Q: How can an antibody grip a surface where acidic and basic side chains lie among hydrophobic ones and exposed strand backbone? That is the problem posed by this DUF6898 domain-containing protein from Rhodospirillales.

The target sequence: MVGNRAPGKGQTAGNGAGNGVGEVLFEFQRVGSYLKVMAIDPVTATEVSVVGPATGSLELLKRTAISKLQFVLKRDAAKR

The starting antibody Fv: VH: QVQLVQSGAEVKKPGSSVKVSCKASGYTIRIHSLHWVRQAPGQGLEWMGIIDPFYDEAYYNQRFKGRVTITADESTSTAYMELSSLRSEDTAVYYCARESSRNNYLEYWGQGTLVTVSS VL: DIVMTQTPLSLSVTPGQPASISCRSSQSLLESNGINHLHWYLQKPGQSPQLLIYKASNRLSGVPDRFSGSGSGTDFTLKISRVEAEDVGVYYCMQSNQIPYTFGQGTKLEIK

In silico complex, binder last:
């Protein structure tokens, strides 16, 4: 029951990530009444997170975390 | 290296407001949540609130009943905490602190800003 | 709000001797994934708080290995195996399991 069923473990975001972000791993942590969702690019090890209501849409928070990750990755690439 | 540099000490009268700044360097301020924590003289630490600058959303300790406003300005890499309707018990050192990359613990702290509220 | 209670509130220790600080929360800090959202900070005299231990037992890089954290759920302990003069200050536990984040009252460590 531990393994791949644990909350906050990585999960592919699927579509919407675009070519700049391939597979995205997710980890999430319940912060009482709030949920923090982390998105991780396994290639660069870049991590971002968002916080929102635990009773809200997990999918919305995941998509927002992907958007934040894309922003960071594009910004880091442009600095090179 | 992440660094948080706060504005200087202030002396304020009861009923006025104070706005403390926290300039971030070594990371993009929009990416990580920033917190404000205060410490009254000789007392412990009290969490005031958090801003998620990506959403420009803030959440507050209800103990302050809407007297606290936390904002961030990405163009200057600076976060702000404004406390209104000041009382003598608001005399404290005010800290900004950034969450870790996993945003659950306060890893980087500013040097603190003493705000003294006296008649 | 989650109330954090530290004991003792003051501790006077002979150099080289161990020290132990307890932190108890009014609600469990253990998430279903096995993570405890409890962290330990040291505030040295005249300084900002500094993180020592995160998620109950993980020592931050650069923190001496004489510091260790343990516990789960509602009961947590910070141990210093051999206290040194540089360890003087006030120790705080903090929970980040729910907003608002809350701190223990602090434990002042002094050298005898």
């Amino acid at each position: 029951m531990v393994g791949n069923r644990a909350p906050g473990k990585g999960q592919t975001a699927g579509n919407g990530a675009g070519n700049g972000v391939g597979e995205v791993l997710f980890e999430f942590q319940r912060v009482g009444s709030y949920l923090k969702v982390m998105a991780i690019d396994p290639v660069t090890a870049t991590e971002v997170s968002v916080v929102g209501p635990a009773t809200g849409s997990l999918e919305l928070l995941k998509r927002t975390a992907i958007s934040k990750l894309q922003f960071v990755l594009k910004r880091d690439a442009a600095k090179r | 290296q992440v660094q948080l540099v706060q504005s200087g000490a202030e002396v304020k009268k009861p009923g006025s407001s104070v706005k403390v700044s926290c300039k971030a360097s070594g990371y993009t301020i929009r990416i990580h949540s920033l917190h404000w924590v205060r410490q009254a003289p000789g007392q412990g630490l009290e969490w005031m609130g958090i801003i998620d600058p990506f959403y420009d959303e803030a959440y507050y300790n209800q103990r302050f009943k809407g007297r606290v406003t936390i904002t961030a300005d990405e163009s200057t890499s600076t976060a702000y905490m404004e406390l209104s309707s000041l009382r003598s018990e608001d005399t404290a050192v005010y800290y900004c602190a950034r969450e870790s990359s996993r945003n659950n613990y306060l890893e980087y702290w500013g040097q603190g800003t003493l705000v003294t509220v006296s008649s | 709000d989650i109330v954090m209670t530290q004991t003792p509130l003051s501790l006077s220790v002979t150099p080289g001797q161990p020290a132990s600080i307890s932190c108890r929360s009014s609600q469990s800090l253990l998430e279903s994934n096995g993570i405890n959202h409890l962290h330990w900070y040291l505030q040295k005299p005249g300084q900002s708080p500094q993180l020592l231990i995160y998620k109950a037992s993980n020592r931050l890089s650069g923190v001496p290995d004489r510091f260790s954290g343990s516990g789960s759920g509602t009961d947590f302990t910070l141990k210093i195996s051999r206290v040194e003069a540089e360890d003087v200050g006030v120790y705080y536990c903090m929970q980040s399991n729910q907003i608002p984040y809350t701190f223990g009252q602090g434990t002042k460590l002094e050298i005898k």

A: Burying a polar group generally costs energy unless it finds a partner, while hydrophobic groups need a close fit. All structures and binding changes here are computed predictions, not measurements. Antibody residues are labelled heavy or light and numbered sequentially along each chain; all others belong to the target.

Q: Heavy Ile31 rests on Val72 and has a backbone hydrogen bond to Lys68, while heavy Asn103 has one to Lys36. True or false: heavy I31V with heavy N103H would cost some binding.

A: False; predicted binding is retained. Valine keeps both contacts, and histidine only grazes Lys36, suggesting that the lost bond is dispensable. The start remains the parent sequence, which changes only when a design improves on it.

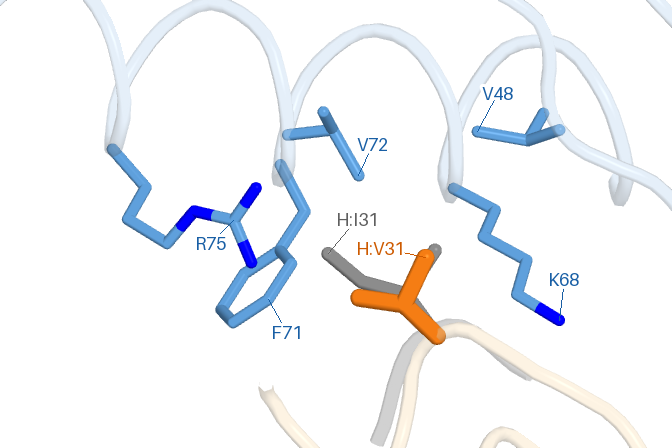
Heavy I31V near Lys68 and Val72, with the old side chain gray, the new one orange and target residues blue. Throughout, dashed lines are the polar contacts of just the one model drawn; the text counts only contacts that most of the models share.

Q: Heavy Arg102 forms salt bridges with Glu27 and Glu47 and lies against Met38. Would you expect heavy R102M to help engage the target?

A: No, it should hinder engagement, and no reliable bound structure emerges. Methionine is uncharged, so it probably leaves both glutamates without a partner.

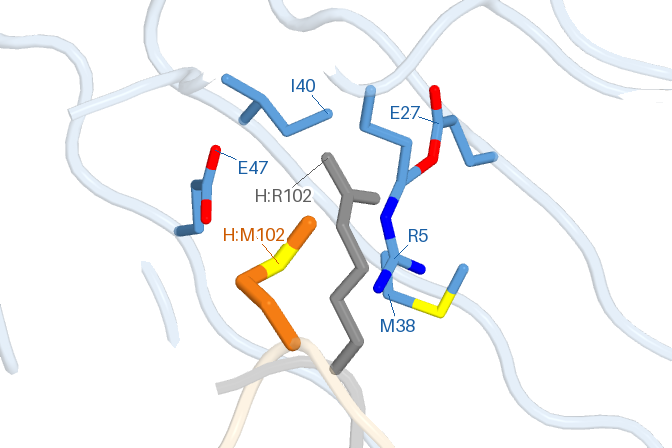
Heavy R102M near Glu27, Met38 and Glu47.

Q: Heavy Thr28 touches and hydrogen-bonds to Arg75, on the helix where heavy Ile31 meets Lys68 and Val72. Is binding lost with heavy T28Q plus heavy I31Q?

A: Yes, predicted binding declines, and the antibody's placement becomes uncertain. Long polar side chains may suit this helix poorly, though neither replacement can be blamed alone.

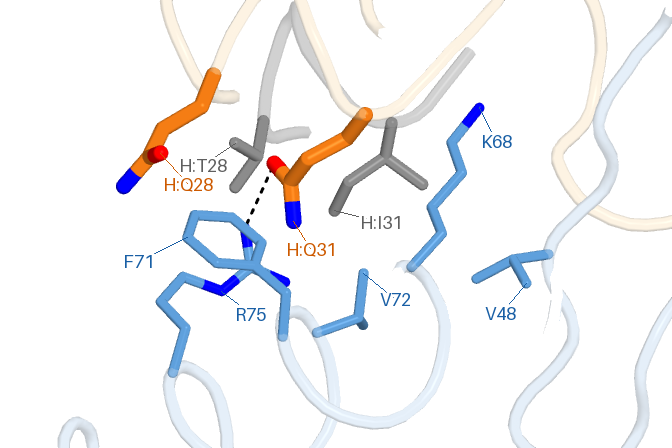
Heavy T28Q and I31Q near Lys68, Val72 and Arg75.

Q: True or false: heavy I31Q with heavy R102S, changing the residues that meet Val72 and the two glutamates, would cost some binding.

A: True, modelled binding is weaker. The new contacts cannot be trusted, but removing the arginine's charge could be explanation enough.

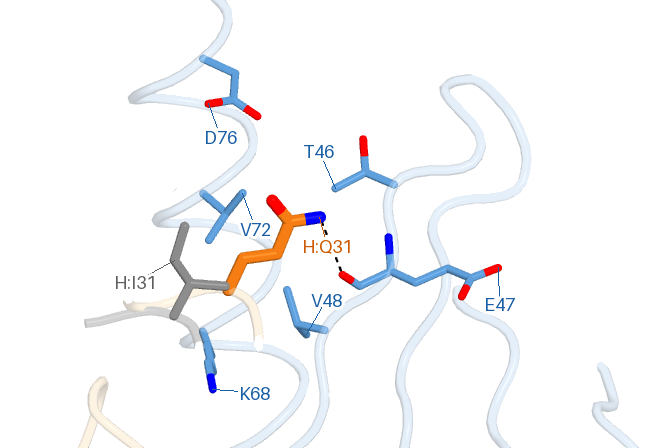
Heavy I31Q near Lys68 and Val72.

Q: Light Glu31 skims Phe28, Gln29 and Arg30, and light Asn97 skims Arg30, Val31 and Gly32. Would you expect light E31Q with light N97M to help?

A: No, engagement seems unaffected in the prediction. Heavy Tyr59 gains a hydrogen bond to the Gly52 backbone, but both new side chains stay at the fringe, where their chemistry probably matters little.

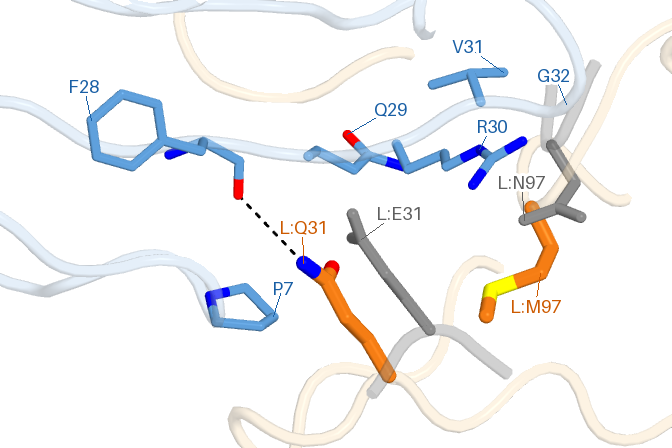
Light E31Q and N97M near Gln29, Arg30 and Val31.

Q: Light Asn33 only brushes Pro7. Is binding lost with light N33K?

A: No, it is predicted to be preserved. Lysine forms a salt bridge with Glu27, and a backbone bond to Lys36 shifts from heavy Asn103 to heavy Ser101. The bridge may add little because heavy Arg102 already pairs with Glu27.

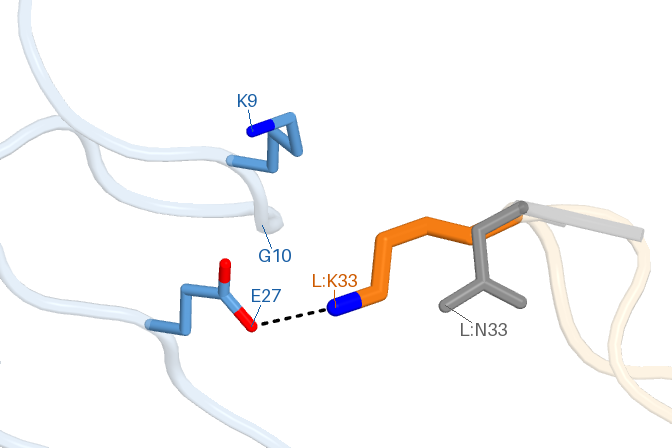
Light N33K near Glu27, with the old binder laid onto the new pose.

Q: Heavy Ser101 makes faint contact with Met38, Glu47 and Ser49, and light His37 leans on Gln29. True or false: heavy S101I with light H37Y would cost some binding.

A: False; predicted binding rises greatly, and this design becomes the parent sequence. Isoleucine fits against Glu47 and Val48 and takes over heavy Asn103's backbone bond to Lys36, while tyrosine stays on Gln29. Elsewhere, packing is gained at Phe71, Pro53 and Val31, and heavy Tyr55 leaves Val50. Filling space along the strand plausibly helps, but the two replacements' effects cannot be separated.

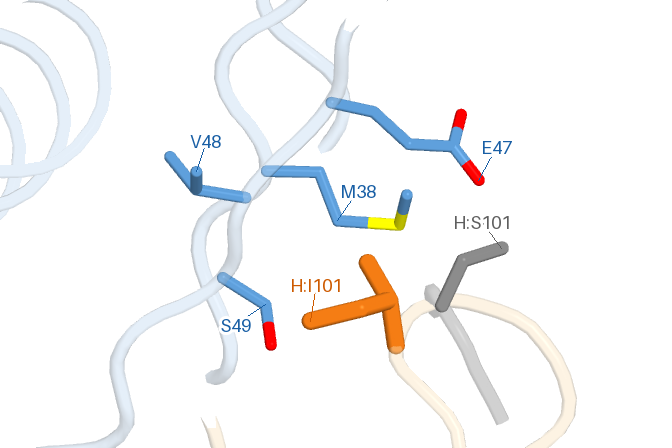
Heavy S101I near Met38, Glu47, Val48 and Ser49.

Q: Heavy Phe54 covers Ser67, Lys68 and Phe71, while light Asn97 still skims Arg30 through Gly32. Would you expect heavy F54Q with light N97D to help?

A: No, it should hinder engagement. Glutamine keeps only Lys68, aspartate remains peripheral, and heavy Arg102 leaves Met38. Losing the aromatic cover on the helix is the likelier cause, even though heavy Arg30 gains contacts there.

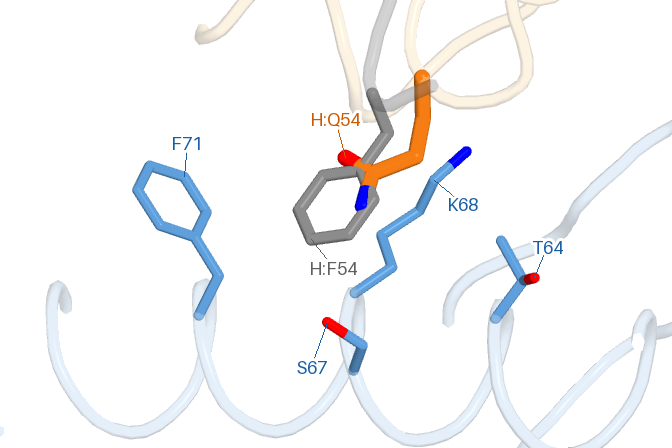
Heavy F54Q near Ser67, Lys68 and Phe71.

Q: Heavy Asp52 forms a salt bridge with Lys68. Is binding lost with heavy D52E?

A: No, the prediction is a gain, and the replacement joins the parent sequence. Glutamate keeps the bridge and also lies against Val50 and Val51. Its extra methylene apparently lets it reach the strand while still holding the helix.

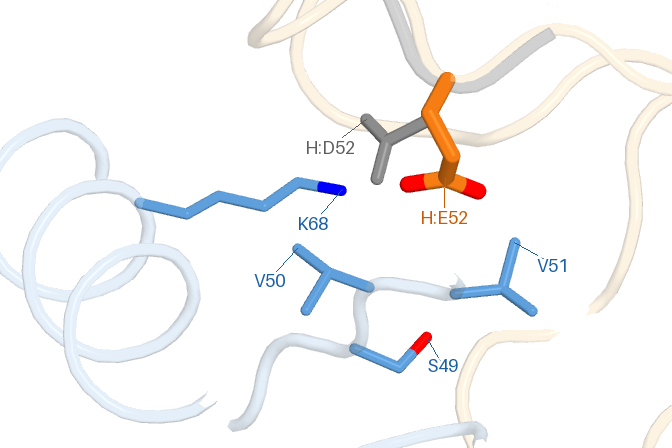
Heavy D52E near Val50, Val51 and Lys68.

Q: Heavy Ile101 sits against Glu47 and Val48, with backbone bonds to Lys36 and Ser49. True or false: heavy I101W would cost some binding.

A: True, some predicted binding is lost. Tryptophan keeps those contacts and adds Val72, while heavy Glu52 loses its packing against Val51. The contacts give no clear explanation, though the large ring may fit less comfortably.

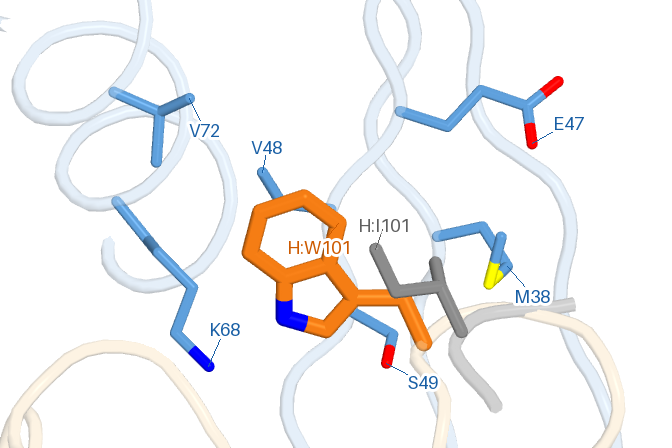
Heavy I101W near Glu47, Val48 and Val72.

Q: Heavy Arg30 grazes Lys68 and Phe71, while heavy Tyr55 touches Thr64 and hydrogen-bonds to the Val51 backbone. Would you expect heavy R30I with heavy Y55N to help?

A: Yes, the pair is expected to help, and both enter the parent sequence. Isoleucine settles against Phe71, asparagine gives up the hydrogen bond and scarcely reaches Thr64, and heavy Glu52 loses its Val51 packing here too. The hydrophobic contact may outweigh these losses, but neither replacement appears alone.

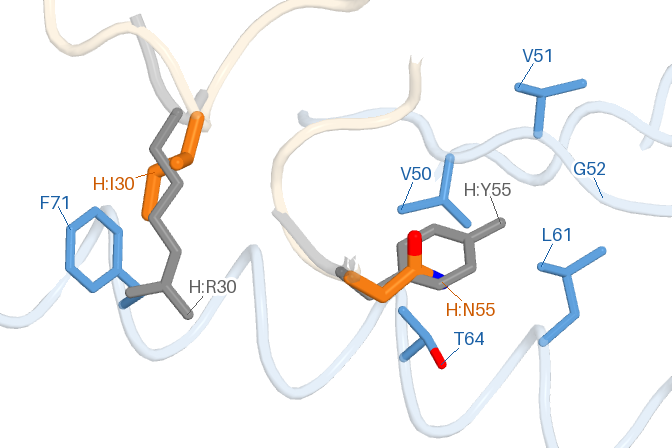
Heavy R30I and Y55N near Val51, Thr64 and Phe71.

Q: Heavy Ile31 now touches Phe71 and Val72 besides bonding to Lys68, and heavy Asn104 hydrogen-bonds to Gln29 and Lys36. Is binding lost with heavy I31R plus heavy N104Y?

A: Yes, predicted binding falls sharply. Arginine gains a salt bridge with Asp76 but gives up Phe71 and the Lys68 bond, and heavy Thr28 loses Phe71 and its bond to Arg75. Tyrosine lies against Arg5, Gln29 and Lys36 without asparagine's hydrogen bonds. Either disruption could be responsible.

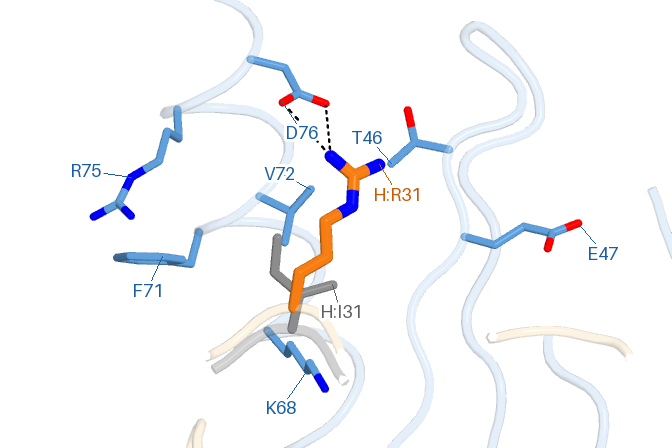
Heavy I31R near Phe71, Val72 and Asp76.

Q: Heavy Glu99 forms a salt bridge with Lys36. True or false: heavy E99S would cost some binding.

A: True, and the computed loss is large. Serine, short and neutral, finds no lasting contact with the target. Lys36 probably needs a countercharge when the antibody covers it.

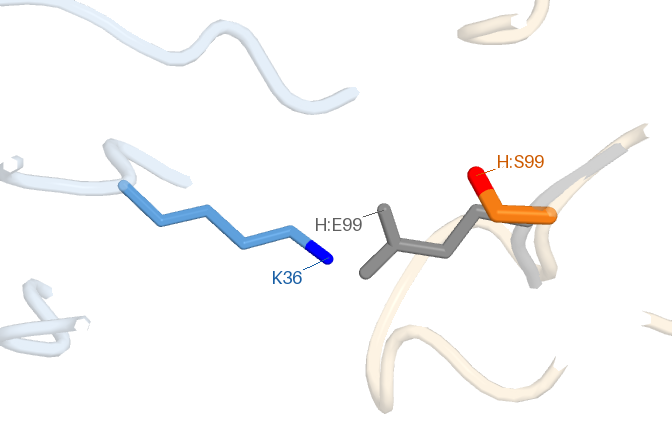
Heavy E99S near Lys36.

Q: Heavy Glu52 pairs with Lys68, touches Val50 and bonds to the Val51 backbone, while heavy Arg102 holds Glu27, Glu47 and Met38. Would you expect heavy E52N with heavy R102Y to help?

A: No, it should hinder engagement severely. The complex is too uncertain to read, but stripping away charged partners at two sites is a likely cause.

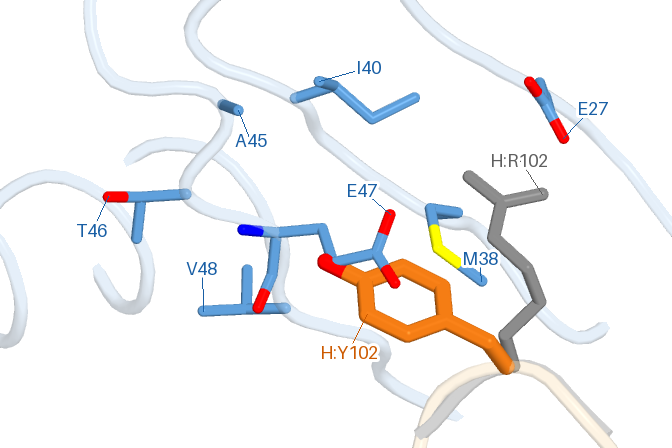
Heavy R102Y near Glu27, Met38 and Glu47, with the variant laid onto the earlier design's pose.

Q: Light Tyr37 rests against Gln29. Is binding lost with light Y37W?

A: No, modelled binding is preserved. Tryptophan also rests on Gln29, so the larger ring seems to add nothing, and the parent sequence keeps tyrosine.

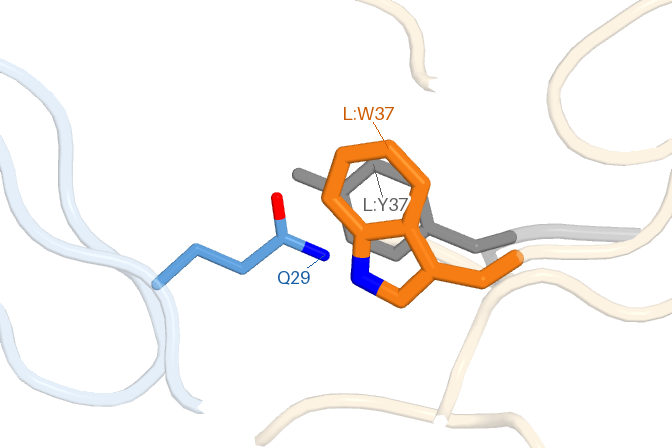
Light Y37W near Gln29.

Q: Heavy Ile31 still meets Lys68, Phe71 and Val72. True or false: heavy I31V alone would cost some binding.

A: False; binding is expected to hold. Valine keeps those contacts, so a smaller branched side chain appears sufficient. Heavy Asn104 gains packing against Lys36 as heavy Ile101 loses its backbone bond there. The parent sequence is unchanged.

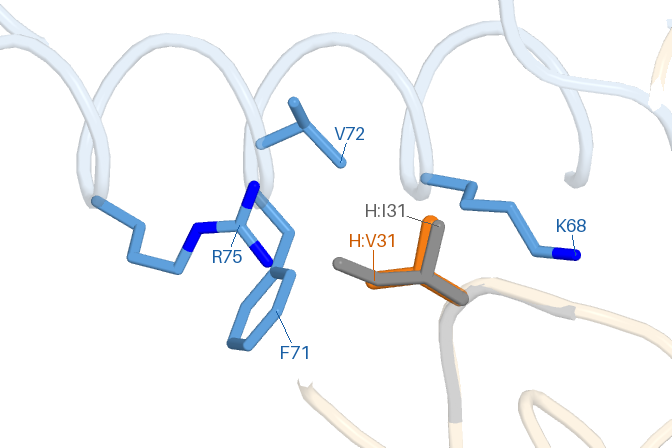
Heavy I31V near Lys68, Phe71 and Val72.

Q: Which design comes out best overall?

A: The one carrying heavy R30I, D52E, Y55N and S101I with light H37Y, which is predicted to bind far better than the start.

Its sequence: VH: QVQLVQSGAEVKKPGSSVKVSCKASGYTIIIHSLHWVRQAPGQGLEWMGIIEPFNDEAYYNQRFKGRVTITADESTSTAYMELSSLRSEDTAVYYCARESIRNNYLEYWGQGTLVTVSS VL: DIVMTQTPLSLSVTPGQPASISCRSSQSLLESNGINYLHWYLQKPGQSPQLLIYKASNRLSGVPDRFSGSGSGTDFTLKISRVEAEDVGVYYCMQSNQIPYTFGQGTKLEIK

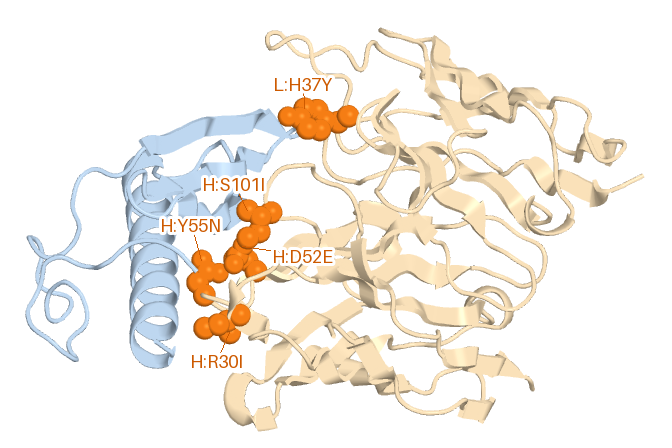
The final complex, with the target pale blue, the binder pale orange and side chains that differ from the start as orange spheres.

Q: What does this target want from a binder?

A: The predictions favor matched charges: heavy Glu99 for Lys36, heavy Arg102 for Glu27 and Glu47, and heavy Glu52, in preference to aspartate, for Lys68. They also favor hydrophobic cover over the helix around Phe71, from heavy Ile30, heavy Phe54 and isoleucine or valine at heavy position 31. Along the strands, they favor heavy Ile101 against Val48, hydrogen bonds from heavy Asn104, and an aromatic ring at light position 37 against Gln29. Much of the evidence beyond the charges comes from paired replacements and is less certain.

The changes to avoid, by these predictions, are neutralizing those charged positions, putting tryptophan at heavy position 101, and probably placing long polar side chains at heavy positions 31 or 54. An extra salt bridge at the rim does not by itself promise better binding.